# Editing a nanobody against a Streptococcus acetyltransferase

The target was an acetyltransferase from Streptococcus.

Target sequence: MTELEKMLAGHLYDASDPVLRQEREVARKQMANFNRELEPKKRSSILKEWLGQTGQDIYMEPHFVCDYGSNIYLGENFYANFNTTMLDVCEIHIGKNAMIGPNCQFLYL

Starting nanobody, numbered sequentially along the chain: QVQLQESGGGLVQAGGSLRLSCAASGSDFPFSAMGWYRQAPGKQREFVAISRKLGNYYAGSVKGRFTISRDNAKNTVYLQMNSLEPEDTAVYYCNVILLGVIYWGQGTQVTVSA

Structure prediction before any mutation:
Amino acid sequence: MTELEKMLAGHLYDASDPVLRQEREVARKQMANFNRELEPKKRSSILKEWLGQTGQDIYMEPHFVCDYGSNIYLGENFYANFNTTMLDVCEIHIGKNAMIGPNCQFLYL
Amino acid sequence: QVQLQESGGGLVQAGGSLRLSCAASGSDFPFSAMGWYRQAPGKQREFVAISRKLGNYYAGSVKGRFTISRDNAKNTVYLQMNSLEPEDTAVYYCNVILLGVIYWGQGTQVTVSA
């Protein structure tokens, strides 16, 4: 198994693996892009390109923080207020019509 | 229950091409990864390629010759195999990851003759 597969399957893995480092570097760039973007529609487009899956009508306020982003799966009509943290070493799935208040943390270790 | 159906295996001459397909069913949730492994007779199963949201990754022995792609609407992953060599002869297994669980297909035989 690759280190990526080990991580996704919940096994012990080497976080210094080059593929995992590359995916975290993409996540850091997308977090920076999202958190500096003032237009709500453009912020939503960044999430749609980056996250594992989203619905069509989604909305999130900055500042958003995560490990990968690509392990996050959002349902339709997702709304999140400020300062959401999602530590998505393992997959995070959120159903449709979720409304998340400010400073909410999804911690999966 | 997740089910995987592989197809596209067969016999080809060295230098030829094949395209493998694997259709996954039985889940209302997206697969986080879809990929290919292979096992030659008397050898351990080895990684070939994996496809994820952020990109595709390949074993060094197939890089440049094999291309993985996926169609998320059909939950199907493909392996385009070009410039095939006798050393590529193996049973090719599809795998997918769903909610942290790895599922495997039954395998499809690929035979490359000299």

All structures here were predicted, and every statement about binding was computed from their interfaces, not measured.

## Step 1: S32P

Replacing S32 in the nanobody's CDR1 with proline increased predicted affinity. The serine had hydrogen-bonded to target E91, whereas the proline ring rested against both E91 and Y73. The backbone of binder L99 gained a hydrogen bond to E91, while binder P30 lost contact with target Y73 and binder R52 with target L8. Proline restricts the backbone, so it may have steadied the loop while supplying a compact packing surface. This variant became the current lead.

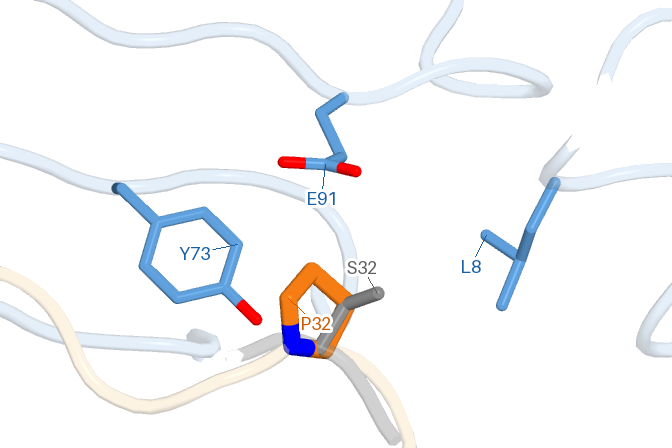
S32P beside target L8, Y73 and E91, with the old side chain in gray, the new one in orange and target residues in blue. Each close-up shows one of several predicted models, with close polar atoms joined by dashes; the text goes by what most predictions agree on, which may be fewer bonds.

## Step 2: F29M

The CDR1 edit F29M was predicted to be neutral and was not kept. Phenylalanine had lain against target Y73 and H93, and methionine retained only H93. Binder P30 now touched both rings and binder K53 reached target G52, although packing was lost between binder Y57 and target E23 and between binder L99 and H93. These gains and losses may have roughly cancelled.

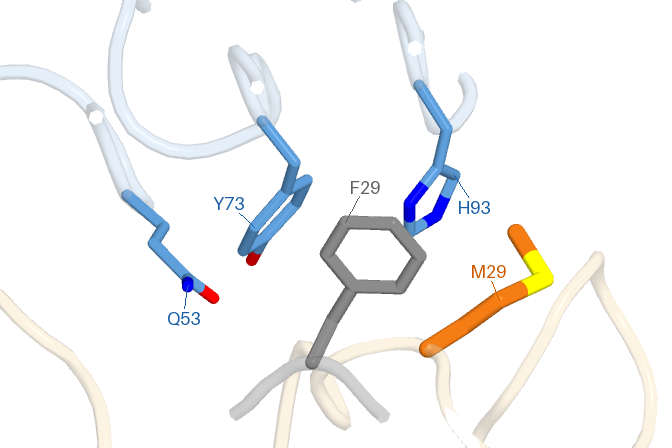
F29M with target Q53, Y73 and H93.

## Step 3: Y57F

Y57F, in CDR2, gave a poorer predicted binder than the current lead and was set aside. Tyrosine had contacted target V19 and E23 and hydrogen-bonded to E23. Phenylalanine kept only the V19 contact. Because the residues differ by just a hydroxyl, the comparison suggests that this group's bond to the glutamate was useful.

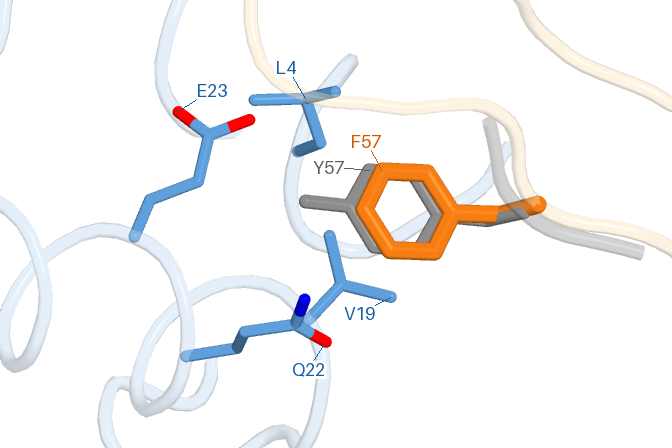
Y57F with target L4, V19, Q22 and E23.

## Step 4: R52S

Predicted affinity decreased sharply with the CDR2 edit R52S, which was discarded. Arginine had formed a salt bridge with target E23, hydrogen-bonded to S70 and N71, and lain alongside L4. With serine, the nanobody could not be placed confidently on the target. A side chain so short and uncharged was probably unable to link those partners.

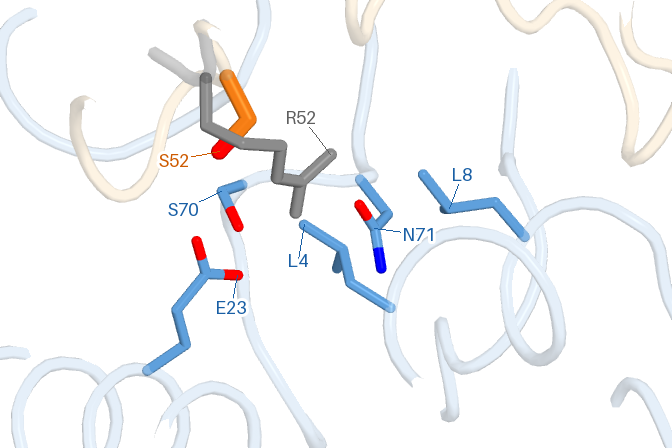
R52S, laid onto the earlier design's pose, with target L4, L8, E23, S70 and N71.

## Step 5: K53W

At the next CDR2 position, K53W was predicted to be strongly deleterious. Lysine had donated hydrogen bonds to the backbone of target K48 and L51, near the end of a helix, and the tryptophan variant had no reliable binding arrangement. Exposed carbonyls at a helix end suit a flexible, positively charged donor, a role that a rigid indole would probably fill poorly. Lysine was retained.

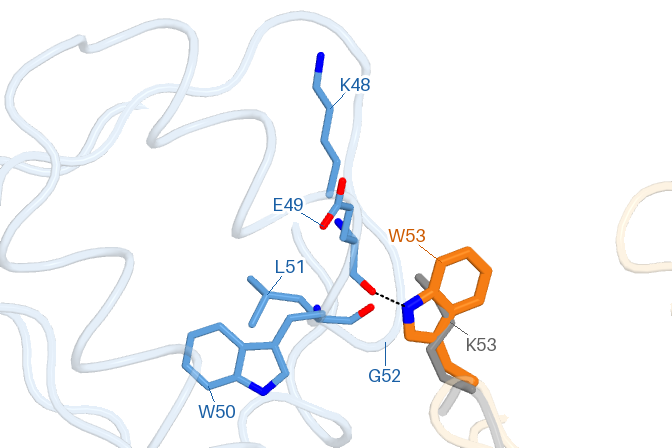
K53W with target K48, E49, W50, L51 and G52.

## Step 6: R52L

R52L produced a far poorer predicted binder, leaving the current lead unchanged. The modelled complex was too uncertain for leucine's contacts to be assigned. Leucine can mimic the hydrocarbon stem of arginine, which had touched target L4, but it offers neither a charge for E23 nor side-chain donors for S70 and N71. Hydrophobic character alone appeared insufficient.

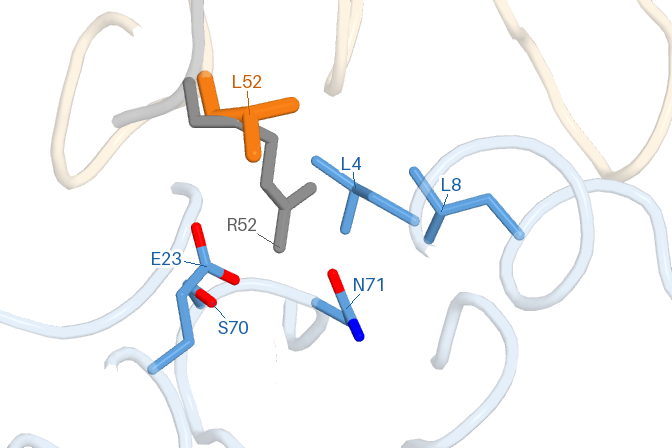
R52L, superimposed on the earlier design's pose, with target L4, L8, E23, S70 and N71.

## Step 7: F29Y

With F29Y in CDR1, predicted affinity stayed about the same. Tyrosine preserved the ring contacts with target Y73 and H93 and added hydrogen bonds to E91 and H93, while binder L99 lost its contact with H93. A new hydrogen bond often replaces one to water, which may be why the additions brought no clear benefit. The current lead kept F29.

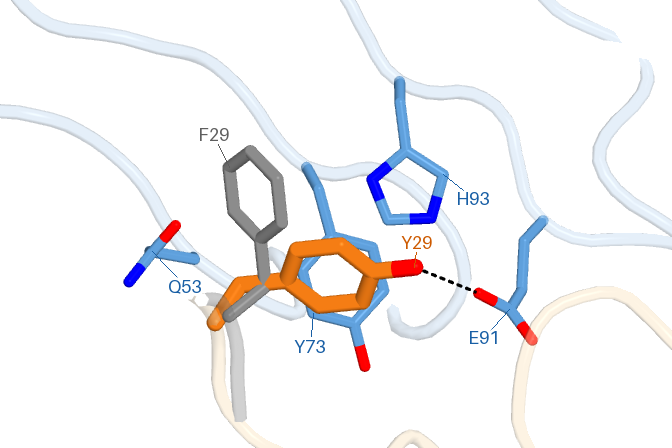
F29Y with target Q53, Y73, E91 and H93.

## Step 8: R52W

The CDR2 edit R52W caused a large decrease in predicted affinity and was dropped. No dependable pose emerged to replace the one in which arginine linked target E23, S70 and N71. Tryptophan is large and has a ring NH, but it lacks the charge and the spread of donors of a guanidinium group. Size was apparently no substitute for that chemistry.

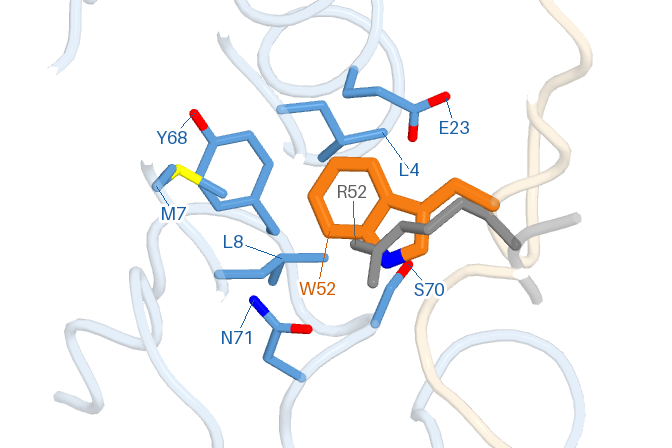
R52W with target L4, M7, L8, E23, Y68, S70 and N71.

## Step 9: G100Y

In CDR3, G100Y was predicted to be deleterious and was not adopted. Glycine had hydrogen-bonded through its own backbone to target E91. Tyrosine bonded to the backbone of E91 and reached target A9, C90 and Y108. The variant thus touched more of the target yet fared worse, a result that the contacts did not explain.

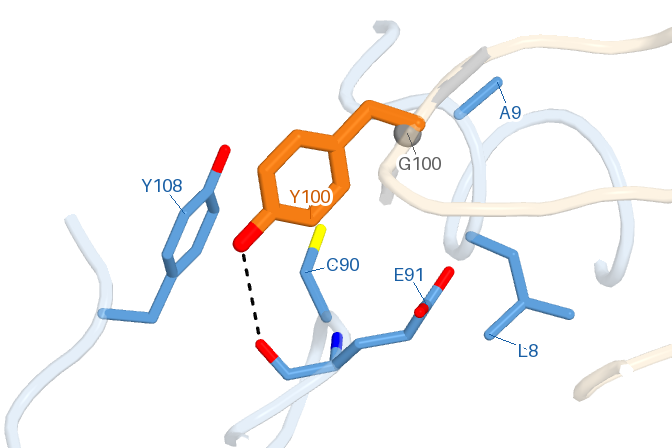
G100Y with target L8, A9, C90, E91 and Y108.

## Step 10: P32R

P32R, at the CDR1 position edited in step 1, made the nanobody a much poorer predicted binder. Proline had fitted against target Y73 and E91, whereas the arginine variant could not be positioned with confidence. Although the nearby glutamate offered an opposite charge, a long, flexible residue may have disturbed the local fit or the shape of the loop. Proline stayed.

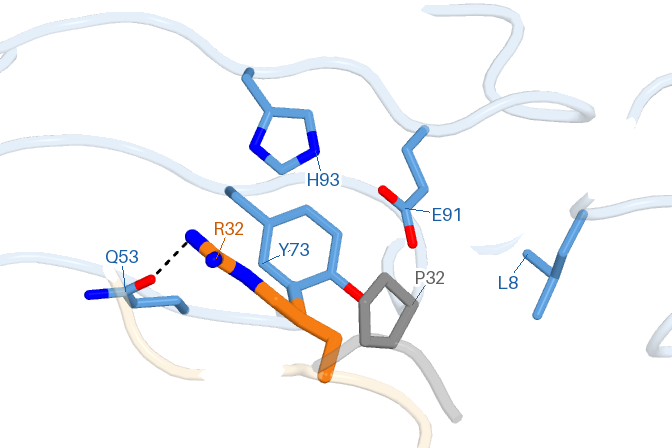
P32R with target L8, Q53, Y73, E91 and H93.

## Step 11: K53G

Predicted affinity fell steeply with K53G in CDR2, and the edit was rejected. Glycine removed the amine that had bonded to the backbone of target K48 and L51, and the binding geometry became uncertain. Since glycine and tryptophan both fared so badly, loss of the lysine's chemistry was a likelier shared cause than crowding.

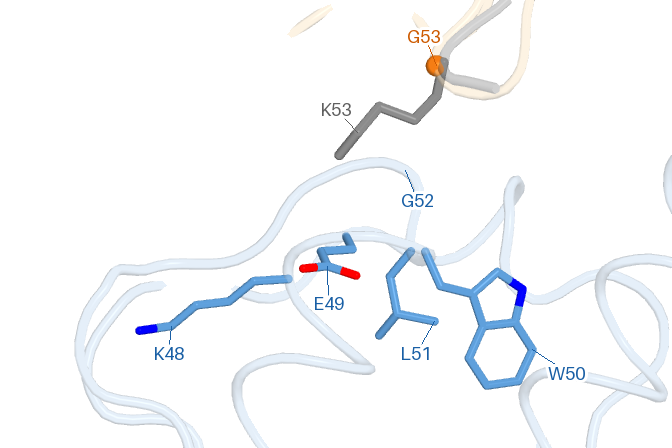
K53G with target K48, E49, W50, L51 and G52.

## Step 12: R52A

R52A was predicted to be highly deleterious, so the current lead again stood. A methyl group could not reproduce arginine's bonds to target E23, S70 and N71, and no trustworthy complex was obtained. Small, polar, aliphatic and aromatic replacements had now given the same outcome, pointing to a need for arginine's combination of reach, charge and hydrogen bonding.

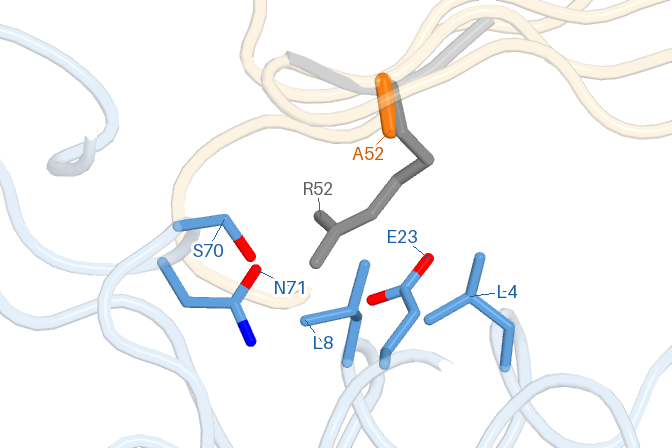
R52A with target L4, L8, E23, S70 and N71.

## Step 13: L98T

The CDR3 edit L98T left predicted affinity essentially unchanged and was not carried forward. Leucine had only grazed target E91, whereas threonine hydrogen-bonded to it. Binder P30 gained packing and a backbone hydrogen bond with target Y73, and binder L99 shifted from target H93 to E91. However, binder P32 lost contact with Y73, and binder K53 lost its bond to target K48. The new bonds may have been offset by these losses.

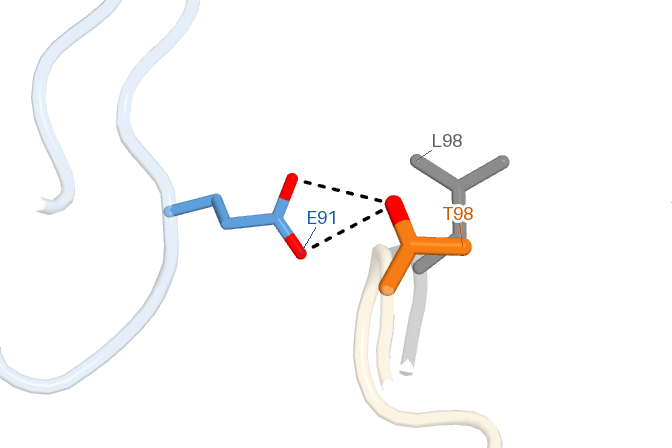
L98T with target E91.

## Step 14: G100R

G100R, in CDR3, gave a better predicted binder and joined S32P in the current lead. In place of glycine's backbone bond to target E91, arginine lay against A9, C90 and Y108 and hydrogen-bonded to Y108. Binder L99 lost contact with target H93. Tyrosine had reached the same patch with the opposite outcome, so covering it was not enough. Arginine's flexibility, its charge near an acidic residue or its bond to Y108 may have made the difference.

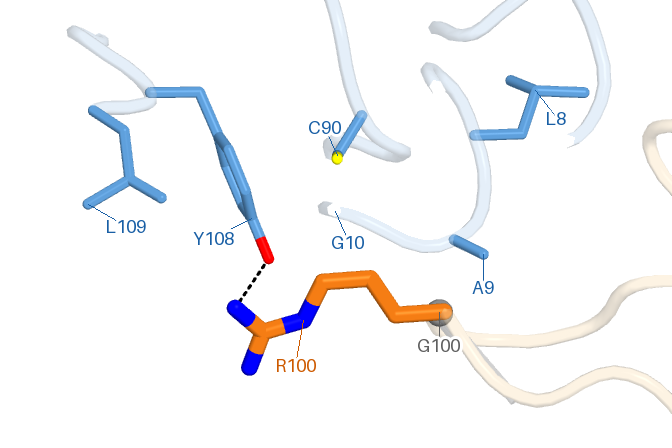
G100R with target L8, A9, G10, C90, Y108 and L109.

## Step 15: F31I

Predicted affinity decreased with F31I in CDR1, and phenylalanine was retained. It had made only glancing contact with target Y73, and isoleucine made no consistent contact at all. Binder F29 lost its packing against Y73 while binder P30 gained it. Likewise, binder R52 replaced Y57 in packing against target E23, and binder K53 reached target G52. These exchanges offered no clear explanation, though F31 may have helped to position its neighbors.

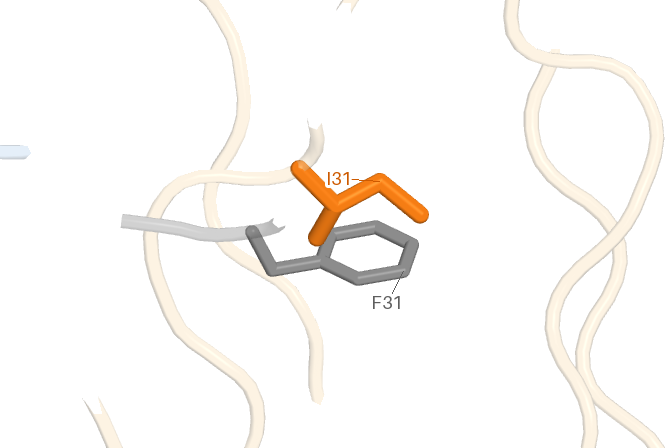
F31I, with no target residue near enough to be drawn.

## Step 16: L54R

The CDR2 edit L54R yielded a far poorer predicted binder and was discarded. In the current lead, leucine had rested against target W50. Arginine touched target V26 instead, and binder K53 gained contact with target L51. That modest exchange did not account for so large a decrease. One possibility is that a further positive charge beside binder R52 and K53 was poorly tolerated against nonpolar target residues.

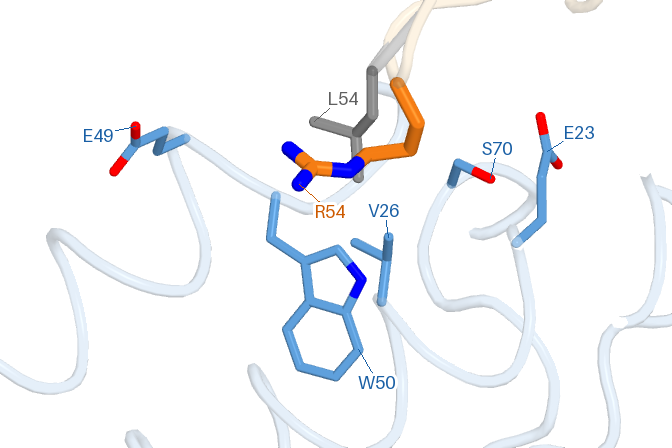
L54R with target E23, V26, E49, W50 and S70.

## Step 17: L98R

L98R, in CDR3, was predicted to be beneficial and was added to the current lead. Where leucine had scarcely reached target E91, arginine formed a salt bridge with it. Binder L99 also gained packing against E91, binder P32 exchanged target Y73 for L8, and binder Y57 lost contact with target L4. Threonine had bonded to the same glutamate without a net gain, which suggests that charge pairing contributed here.

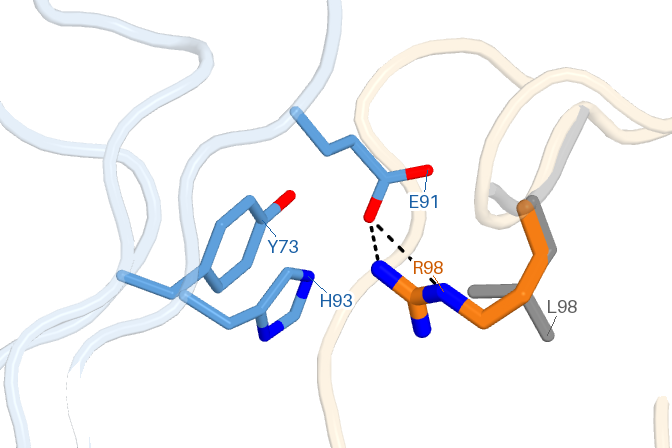
L98R with target Y73, E91 and H93.

## The design carrying S32P, L98R and G100R

The best design overall combined S32P, L98R and G100R. It was a far better predicted binder than the starting nanobody, and its interface was modelled with confidence.

Final sequence: QVQLQESGGGLVQAGGSLRLSCAASGSDFPFPAMGWYRQAPGKQREFVAISRKLGNYYAGSVKGRFTISRDNAKNTVYLQMNSLEPEDTAVYYCNVIRLRVIYWGQGTQVTVSA

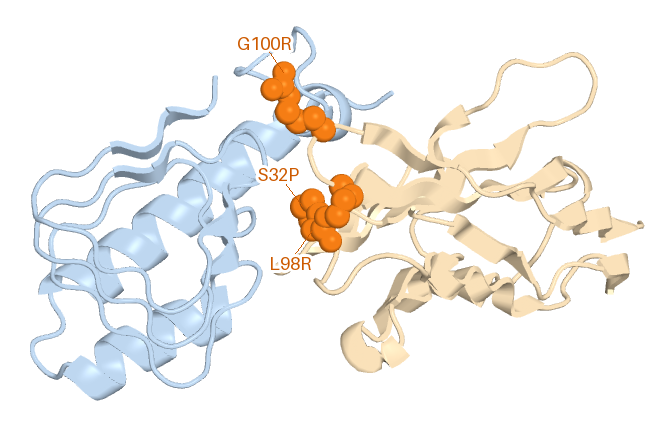
The whole final complex, with the target in pale blue, the binder in pale orange and the side chains that differ from the start as orange spheres.

## What the predictions favored

In CDR2, the predictions favored keeping specific polar contacts. Binder R52 tied together target E23, S70 and N71, binder K53 bonded to the target backbone at L51, and the hydroxyl of binder Y57 engaged E23. Every replacement tried at these positions lowered predicted affinity, severely so at 52 and 53. Leucine was also much preferred to arginine at 54.

The gains arose around target E91 and the neighboring A9 and C90. They came from a compact proline at binder position 32, an arginine at 98 that paired with E91, and an arginine at 100 that lay against A9 and C90, although its contacts with target Y108 did not persist in the final model. Binder position 29 accepted phenylalanine, methionine or tyrosine, while 31 favored phenylalanine over isoleucine.

The target's N-terminal segment supplied another part of the interface. Binder Y37 and N95 hydrogen-bonded to target E5, and binder F47, I50, I97 and I102 covered the stretch from M1 to A9. These positions were never edited, so their preferences remained untested.

Overall, the predictions favored an intact CDR2 network, proline at 32 and long, positively charged side chains at 98 and 100. They argued against tyrosine at 100, against arginine at 32 or 54, and against giving up the side-chain donors at 52, 53 and 57.